# Minibinder substitutions against an M15 family metallopeptidase

The target was an M15 family metallopeptidase from a Myxococcales bacterium.

Target sequence: MKALTLLGVLVVVGPGLARAEGETCTYETYAWSVKKKKGVGHTTVRKQRSELTAEEKDPDDPRCTVCSEDQTTVRVDGLPAVTVCTHYAAQVEQALTTIRDSKQFDVKKLVGYRVGRTRGRVVDGLRTQFSNHSYGTAIDINDRQNALYNHCRTKGVPQTAADIAHCKRGIGGHWRPKKAPRVTIREGDVVHRAFTAFWKWGGARTDKIKDFMHFSLTGE

Starting binder sequence: QEYSVLEILKMYVEMLEDMLFDTVKAKEKSSGGMKKKLKELAESIAEEIDALWDLIEFVEDNQ

The predicted pose of the binder on its target:
């Protein structure tokens, strides 16, 4: 064995120094204005990692934070790039590769990491809580064909557009699994199977929201 | 104020979606012949929304 070449000189210097220098947390953020229906108050946050609050970490996996330094851009040839928490980058890459290679679904748009207060109680017209996208633990796929719906009373997982005809469409484009099957996410399709191996689907939520584009740690 | 063609189309869809939501809600509170008529109305509105959405997607894809 040529232990002399690896006598710790090269092993110690590079990676350890990079991590020590990476004590910074940097992210751009905004809050959602309910009245204006857009993000407002765009700003850049720069702080030390020791200054992170509990809300700046994913409560379901605190290894994933709002920090841009904790994110990895996944690049699968032939698909849009998407940024996610580094700890899930390999699983997301594998899921997207499976979807592409299946030739059963057309990935048109991917939205991953995006830091914004887009959830929770409204105070002075602004949403107050970070979404799962803020931690890189969520992905939206083809939002123009896989809308979020609210006021849904559908029991179980919707299978057809008729199952959600009574719902109110929020953000995104109409969910039409029969008419546009190659861009519409359905229970049991290649997209659903690939991402539910490690995350949950928003289309299977049991509350009054069906968020067909969305996969995340919690499905929310 | 000035709205693009696309913005106008989306506003019409949203109005129809509100009407559909209320129609379905009224149908579920109804019985007999009224329920049947409200179901038919809801189906008609849903068909119009679907057709209009095809137009919206065409416009978006052709800029």

All structures, and every verdict on whether a substitution helped or hurt binding, were computed rather than measured.

## Helix 2 and the target's loops

Design 1, the p.Ile45Leu variant, was predicted to bind far better than the start and became the working design. Neither side chain made steady target contact, so the effect was presumably indirect, perhaps through helix packing. Elsewhere, binder Glu14 gained a salt bridge to target Arg169, Phe21 packing against target Cys167, and Asp50 a backbone hydrogen bond with target Arg176.

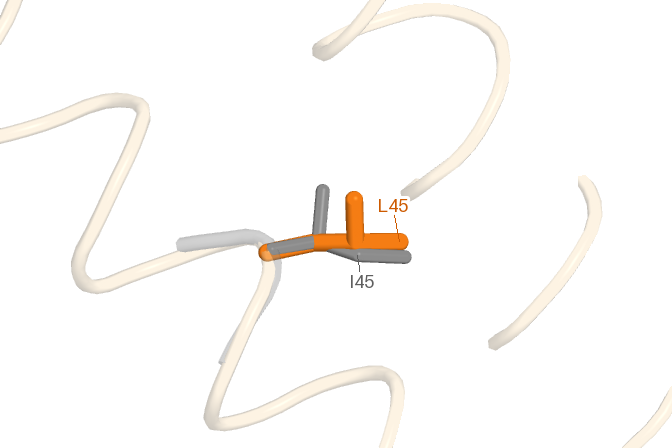
p.Ile45Leu, with the old side chain gray and the new orange; target residues, blue in close-ups, are too distant to appear. These views use one predicted model apiece and draw its polar contacts as dashes; only those that persist from model to model count as bonds in the text.

For design 2, with p.Met34Leu, p.Leu45Met and p.Trp53Tyr, the modelled interface bound far worse. No reliable complex emerged. Of the three binder residues, only Trp53 had made steady contact, against target Arg169, Gly173 and His174. Tyrosine may cover that surface poorly, though its effect was not isolated.

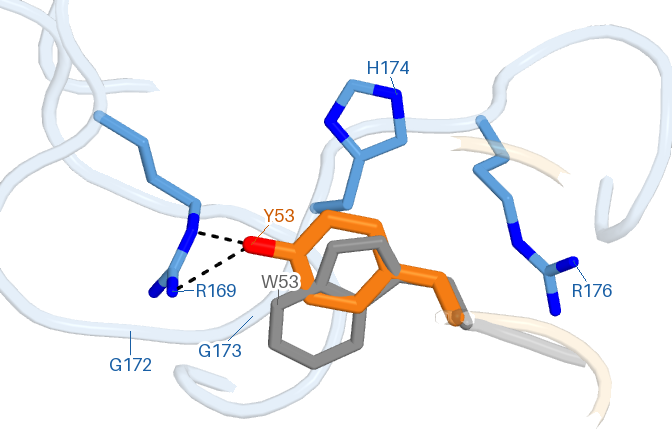
p.Trp53Tyr beside target Arg169, Gly173, His174 and Arg176.

In design 3, p.Ser4Thr, p.Leu20Gln and p.Glu57Gln were together a predicted gain for binding and were carried forward. Binder position 57 traded a salt bridge with target Arg176 for hydrogen bonds to target Gln145 and the Arg144 backbone, plus packing against Gln145. An amide can donate hydrogen bonds where a carboxylate cannot, which may suit this loop. Binder position 4 still lacked steady contact and position 20 still grazed target Ala165, while Asp61 gained a salt bridge to target Lys108.

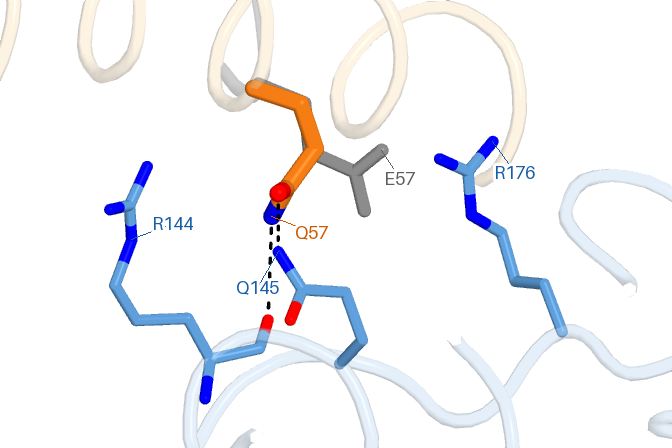
p.Glu57Gln among target Arg144, Gln145 and Arg176.

## Helix 1 and the target's Ala165–Arg169 stretch

Design 4, combining p.Glu17Arg, p.Gln20Tyr and p.Asp50Glu, appeared highly detrimental to predicted binding. The binder could not be placed with confidence. Its Glu17 had paired with target Arg169, and its Asp50 with target Arg176. Setting arginine against arginine was one plausible cause.

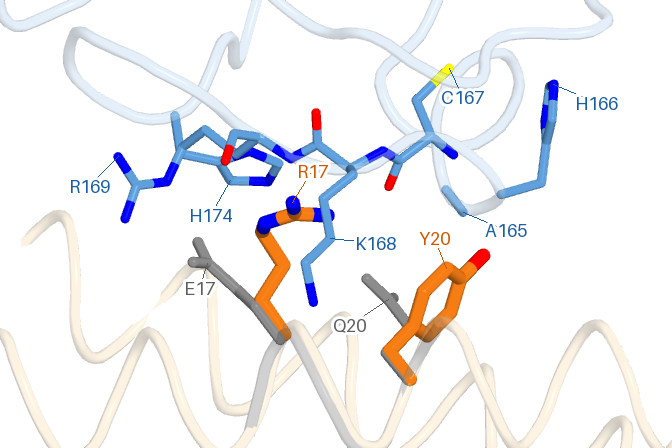
p.Glu17Arg and p.Gln20Tyr laid onto the earlier pose, near target Ala165 and Arg169.

Design 5 carried p.Phe21Ile. Relative to the working design, its computed affinity was greatly lowered. Binder Phe21 had rested against target His151, Cys167 and Lys168, and without it no dependable arrangement was found. A shorter, branched side chain probably could not replace the flat ring.

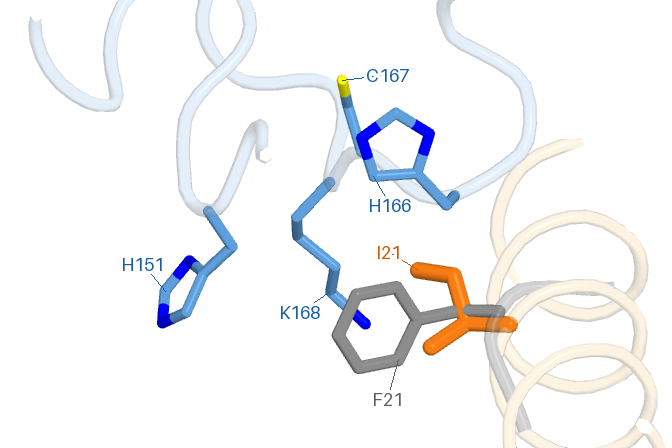
p.Phe21Ile laid onto the earlier pose, near target His151, Cys167 and Lys168.

In simulations, design 6, with p.Glu14Arg and p.Val24Tyr, bound far less favorably than the working design. Its placement was uncertain. Binder Glu14 had formed a salt bridge with target Arg169, and Val24 had lain against target His166. Charge repulsion, added bulk or both could have been responsible.

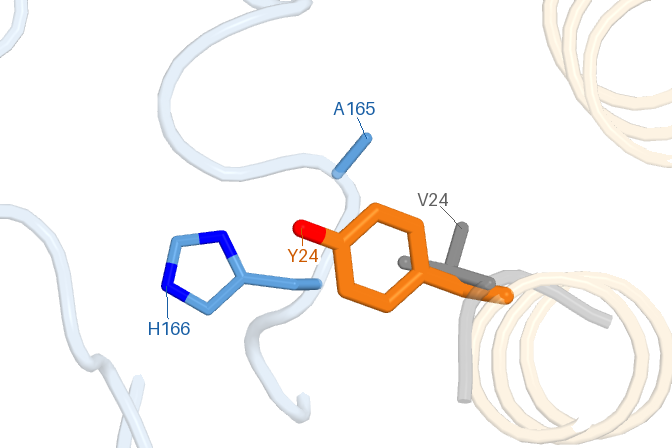
p.Val24Tyr laid onto the earlier pose, near target Ala165 and His166.

Design 7, the p.Asp18Tyr and p.Gln20Arg variant, was predicted to bind far worse and was dropped. Binder Tyr18 leaned on target Lys168 in place of a salt bridge, and Arg20 hydrogen-bonded to the backbone of target Ala165 and Cys167. The binder shifted and lost both salt bridges to target Arg169, which the new contacts apparently did not offset.

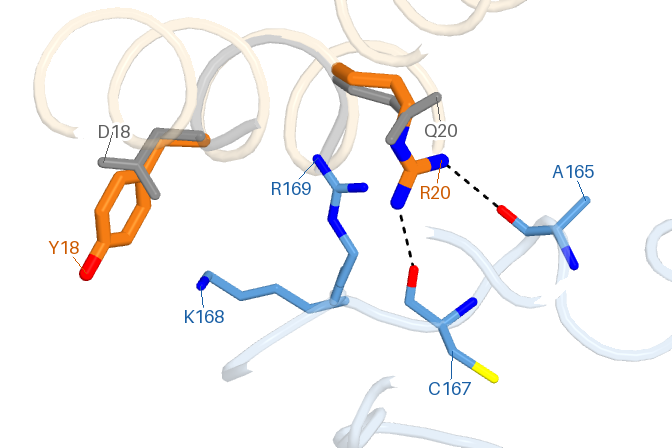
p.Asp18Tyr and p.Gln20Arg near target Ala165, Cys167 and Lys168, with the old binder laid onto the new pose.

For design 8, p.Lys25Asp, the modelled interface bound worse. Binder Lys25 had made no steady contact, and aspartate only brushed target Arg153. Binder Gln20 gained packing against target Ala165, while Asp61 lost its bridge to target Lys108. These contacts did not clearly explain the result.

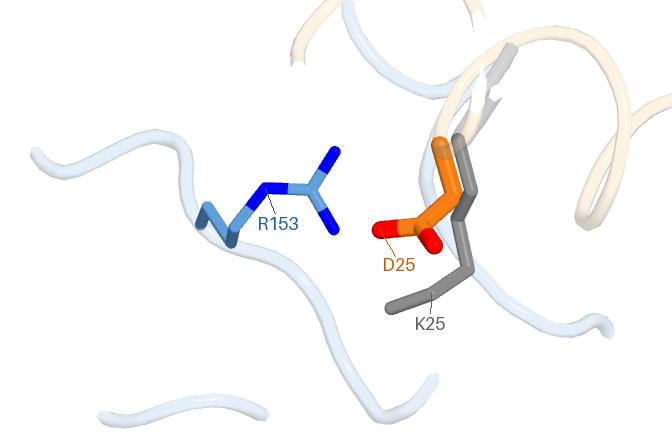
p.Lys25Asp near target Arg153.

In design 9, p.Glu17Ser was a predicted loss for binding. Serine hydrogen-bonded to the backbone of target Arg169, replacing glutamate's packing and salt bridge. The binder shifted, its N-terminus reaching target Lys36 and Lys38 while its Glu14 and Trp53 lost contact with Arg169. Glutamate's length and charge probably helped hold the alignment.

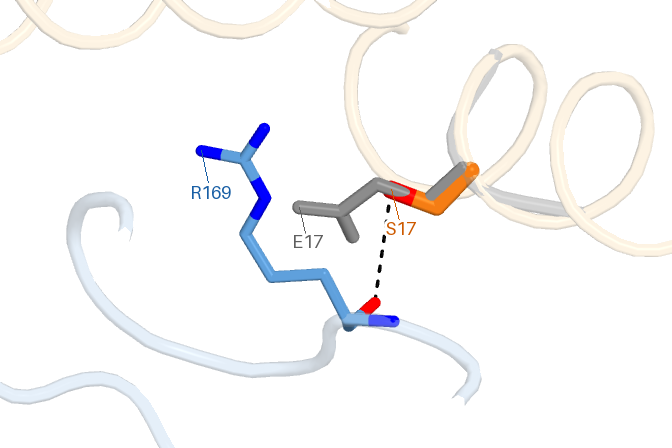
p.Glu17Ser beside target Arg169, with the old binder laid onto the new pose.

## Acidic residues on both helices

Design 10, combining p.Glu17Tyr, p.Asp50Gly and p.Glu60Leu, appeared highly detrimental to computed binding. It gave no trustworthy complex. The replaced acids had paired with target Arg169, Arg176 and Arg144, respectively. Lost charge pairing was a likely cause, and glycine may also have loosened helix 2.

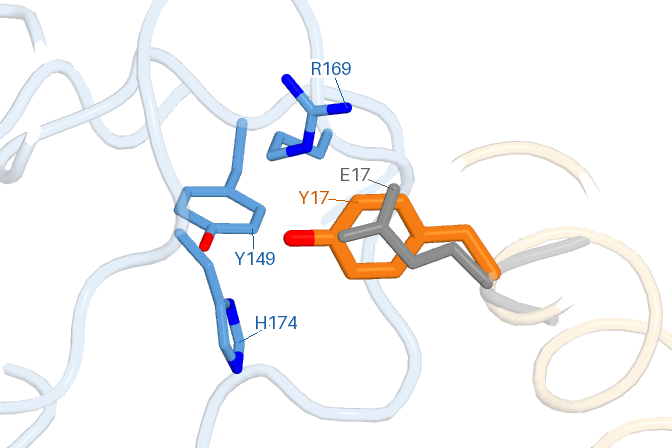
p.Glu17Tyr laid onto the earlier pose, near target Tyr149, Arg169 and His174.

Design 11 carried p.Glu17Tyr, p.Asp54Thr and p.Glu60Lys. Its expected affinity fell far below that of the working design, and its position on the target was unresolved. Besides removing Glu17, it took away binder Asp54, which had bridged target Arg176 and Lys179, and reversed the charge facing target Arg144. The individual effects could not be separated.

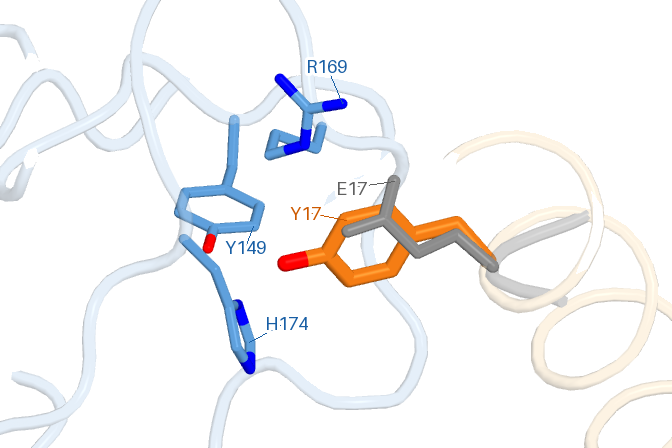
p.Glu17Tyr of design 11 overlaid on the earlier pose, with target Tyr149, Arg169 and His174.

In simulations, design 12, with p.Glu60Asp and p.Asp61Trp, bound much less favorably. The shorter binder Asp60 kept the salt bridge to target Arg144 but lost the packing. Trp61 lay against target Lys108 and Val183 instead of pairing with the lysine's charge. Binder Gln57 also switched a hydrogen bond from target Gln145 to Arg176, suggesting a disturbed fit at this end of the helix.

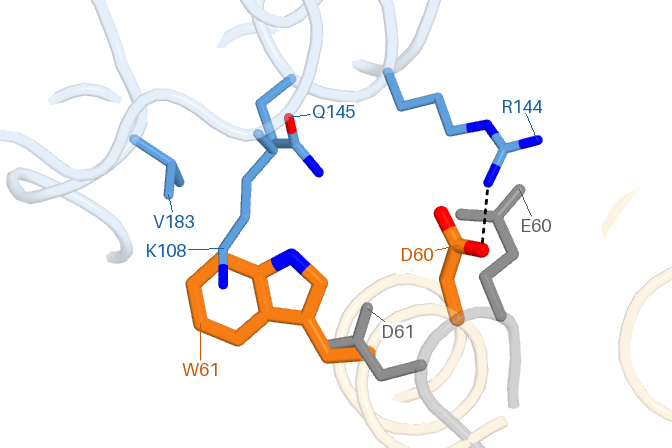
p.Glu60Asp and p.Asp61Trp with target Lys108, Arg144, Gln145 and Val183.

Design 13, the p.Asp18His variant, was predicted to bind worse and was set aside. Binder Asp18 had formed a salt bridge with target Lys168, whereas histidine found no steady partner. A largely neutral ring presumably offered the lysine little attraction.

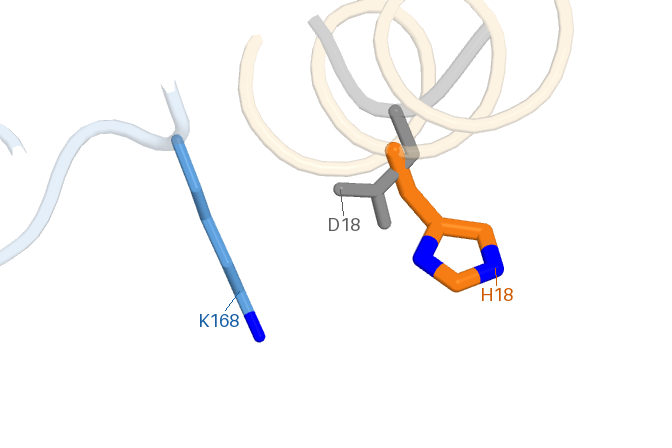
p.Asp18His beside target Lys168.

## Around target Arg153, His166 and Arg176

For design 14, with p.Lys27Met and p.Glu28Asp, the modelled interface bound better, and both substitutions joined the working design. Binder position 27 made no steady contact before or after. Glu28 had made none either, but Asp28 formed a salt bridge with target Arg153 and a hydrogen bond with His166, suggesting that the shorter acid was better placed. Binder Gln20 and Lys25 settled against target Ala165 and Arg153, respectively, while Asp18 lost its bridge to target Lys168 and Phe21 left target His151.

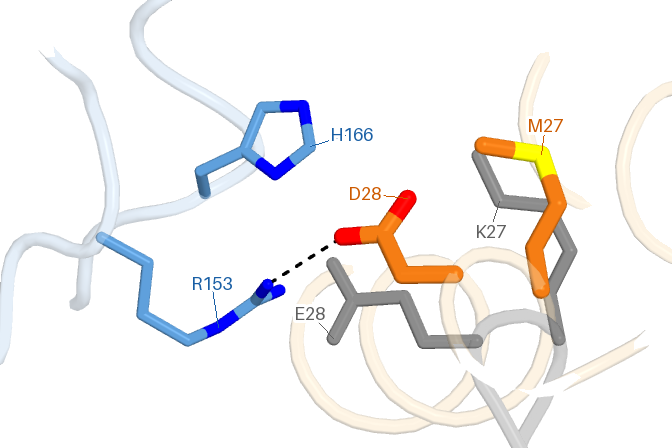
p.Lys27Met and p.Glu28Asp with target Arg153 and His166.

In design 15, p.Asp50Gln was a large predicted loss for binding. No convincing complex remained. Binder Asp50 had made salt bridges to target Arg176 and Lys179 and a backbone hydrogen bond with Arg176. A longer, neutral amide probably matched neither the charge nor the spacing there.

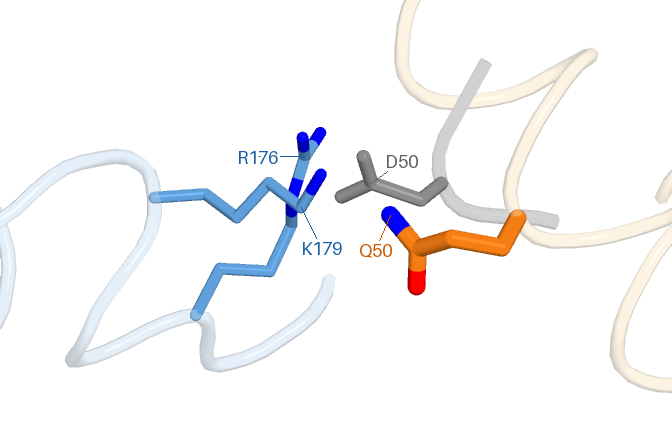
p.Asp50Gln beside target Arg176 and Lys179.

Design 16, pairing p.Asp28Tyr with p.Gln57Glu, appeared strongly detrimental to computed binding. Binder Tyr28 merely grazed target His166, losing both of aspartate's polar contacts. Glu57 returned to target Arg176, giving up the hydrogen bonds to Arg144 and Gln145. Either loss may have contributed.

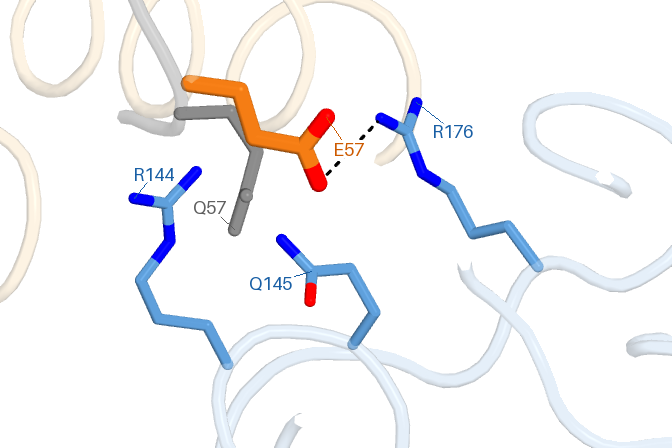
p.Gln57Glu among target Arg144, Gln145 and Arg176.

Design 17 carried p.Phe21Trp. Relative to the working design, its predicted affinity was sharply lowered. Tryptophan kept contact with target Cys167 and Lys168 but exchanged His166 for His151. Binder Gln20 and Lys25 lost their packing, and Asp28 its hydrogen bond to target His166, so the larger ring may have displaced its neighbors.

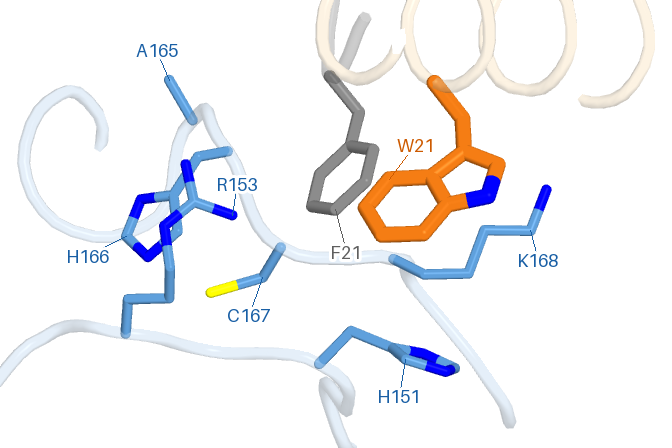
p.Phe21Trp with target His151, His166, Cys167 and Lys168.

In simulations, design 18, with p.Phe21Leu and p.Ile49Thr, bound far less favorably. Binder Leu21 still met target His166, Cys167 and Lys168, and position 49 still only skimmed target His174. Yet the same Gln20, Lys25 and Asp28 contacts disappeared as in design 17. Leucine may have fitted less well, or threonine may have weakened the binder's own packing.

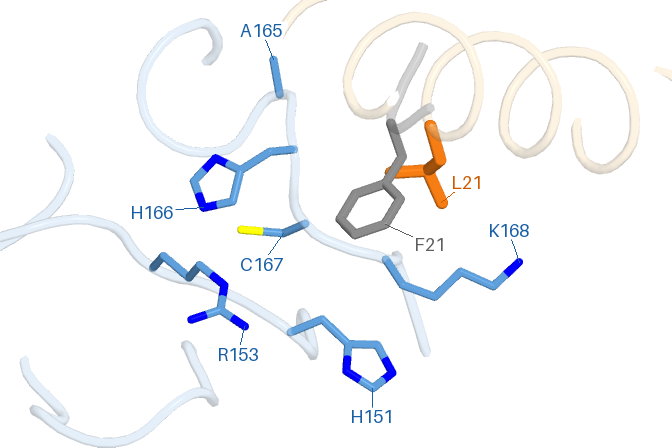
p.Phe21Leu with target His166, Cys167 and Lys168.

## The whole interface

Design 14 was the best overall and was predicted to bind far better than the start, with a confidently modelled interface. It carried p.Ser4Thr, p.Leu20Gln, p.Lys27Met, p.Glu28Asp, p.Ile45Leu and p.Glu57Gln.

Final binder sequence: QEYTVLEILKMYVEMLEDMQFDTVKAMDKSSGGMKKKLKELAESLAEEIDALWDLIQFVEDNQ

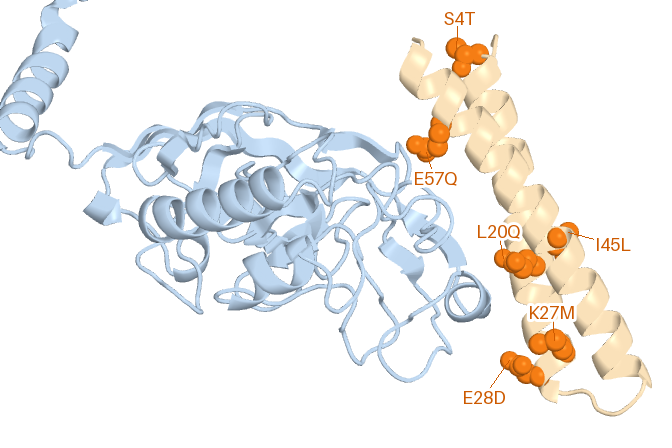
The final complex, with the target pale blue, the binder pale orange and side chains differing from the start as orange spheres.

The predictions favored an acidic binder face against this basic site: Glu14 and Glu17 for target Arg169, Asp28 for target Arg153 and His166, and Asp50 and Asp54 for target Arg176 and Lys179. Binder Phe21 and Trp53 supplied aromatic packing, supported by Gln20, Val24, Lys25 and Glu60, while Gln57 hydrogen-bonded to the target's Arg144–Gln145 loop. Leucine was preferred to isoleucine at binder position 45 despite making no steady contact. Support for Asp28 and Gln57 came only from combined substitutions.

The predictions argued against neutralizing or reversing the binder's acids at positions 17, 18 and 50, placing aspartate at 25, or replacing Phe21 with either a smaller aliphatic side chain or a larger ring. Designs that traded a salt bridge for aromatic bulk also fared poorly, though each carried other substitutions too.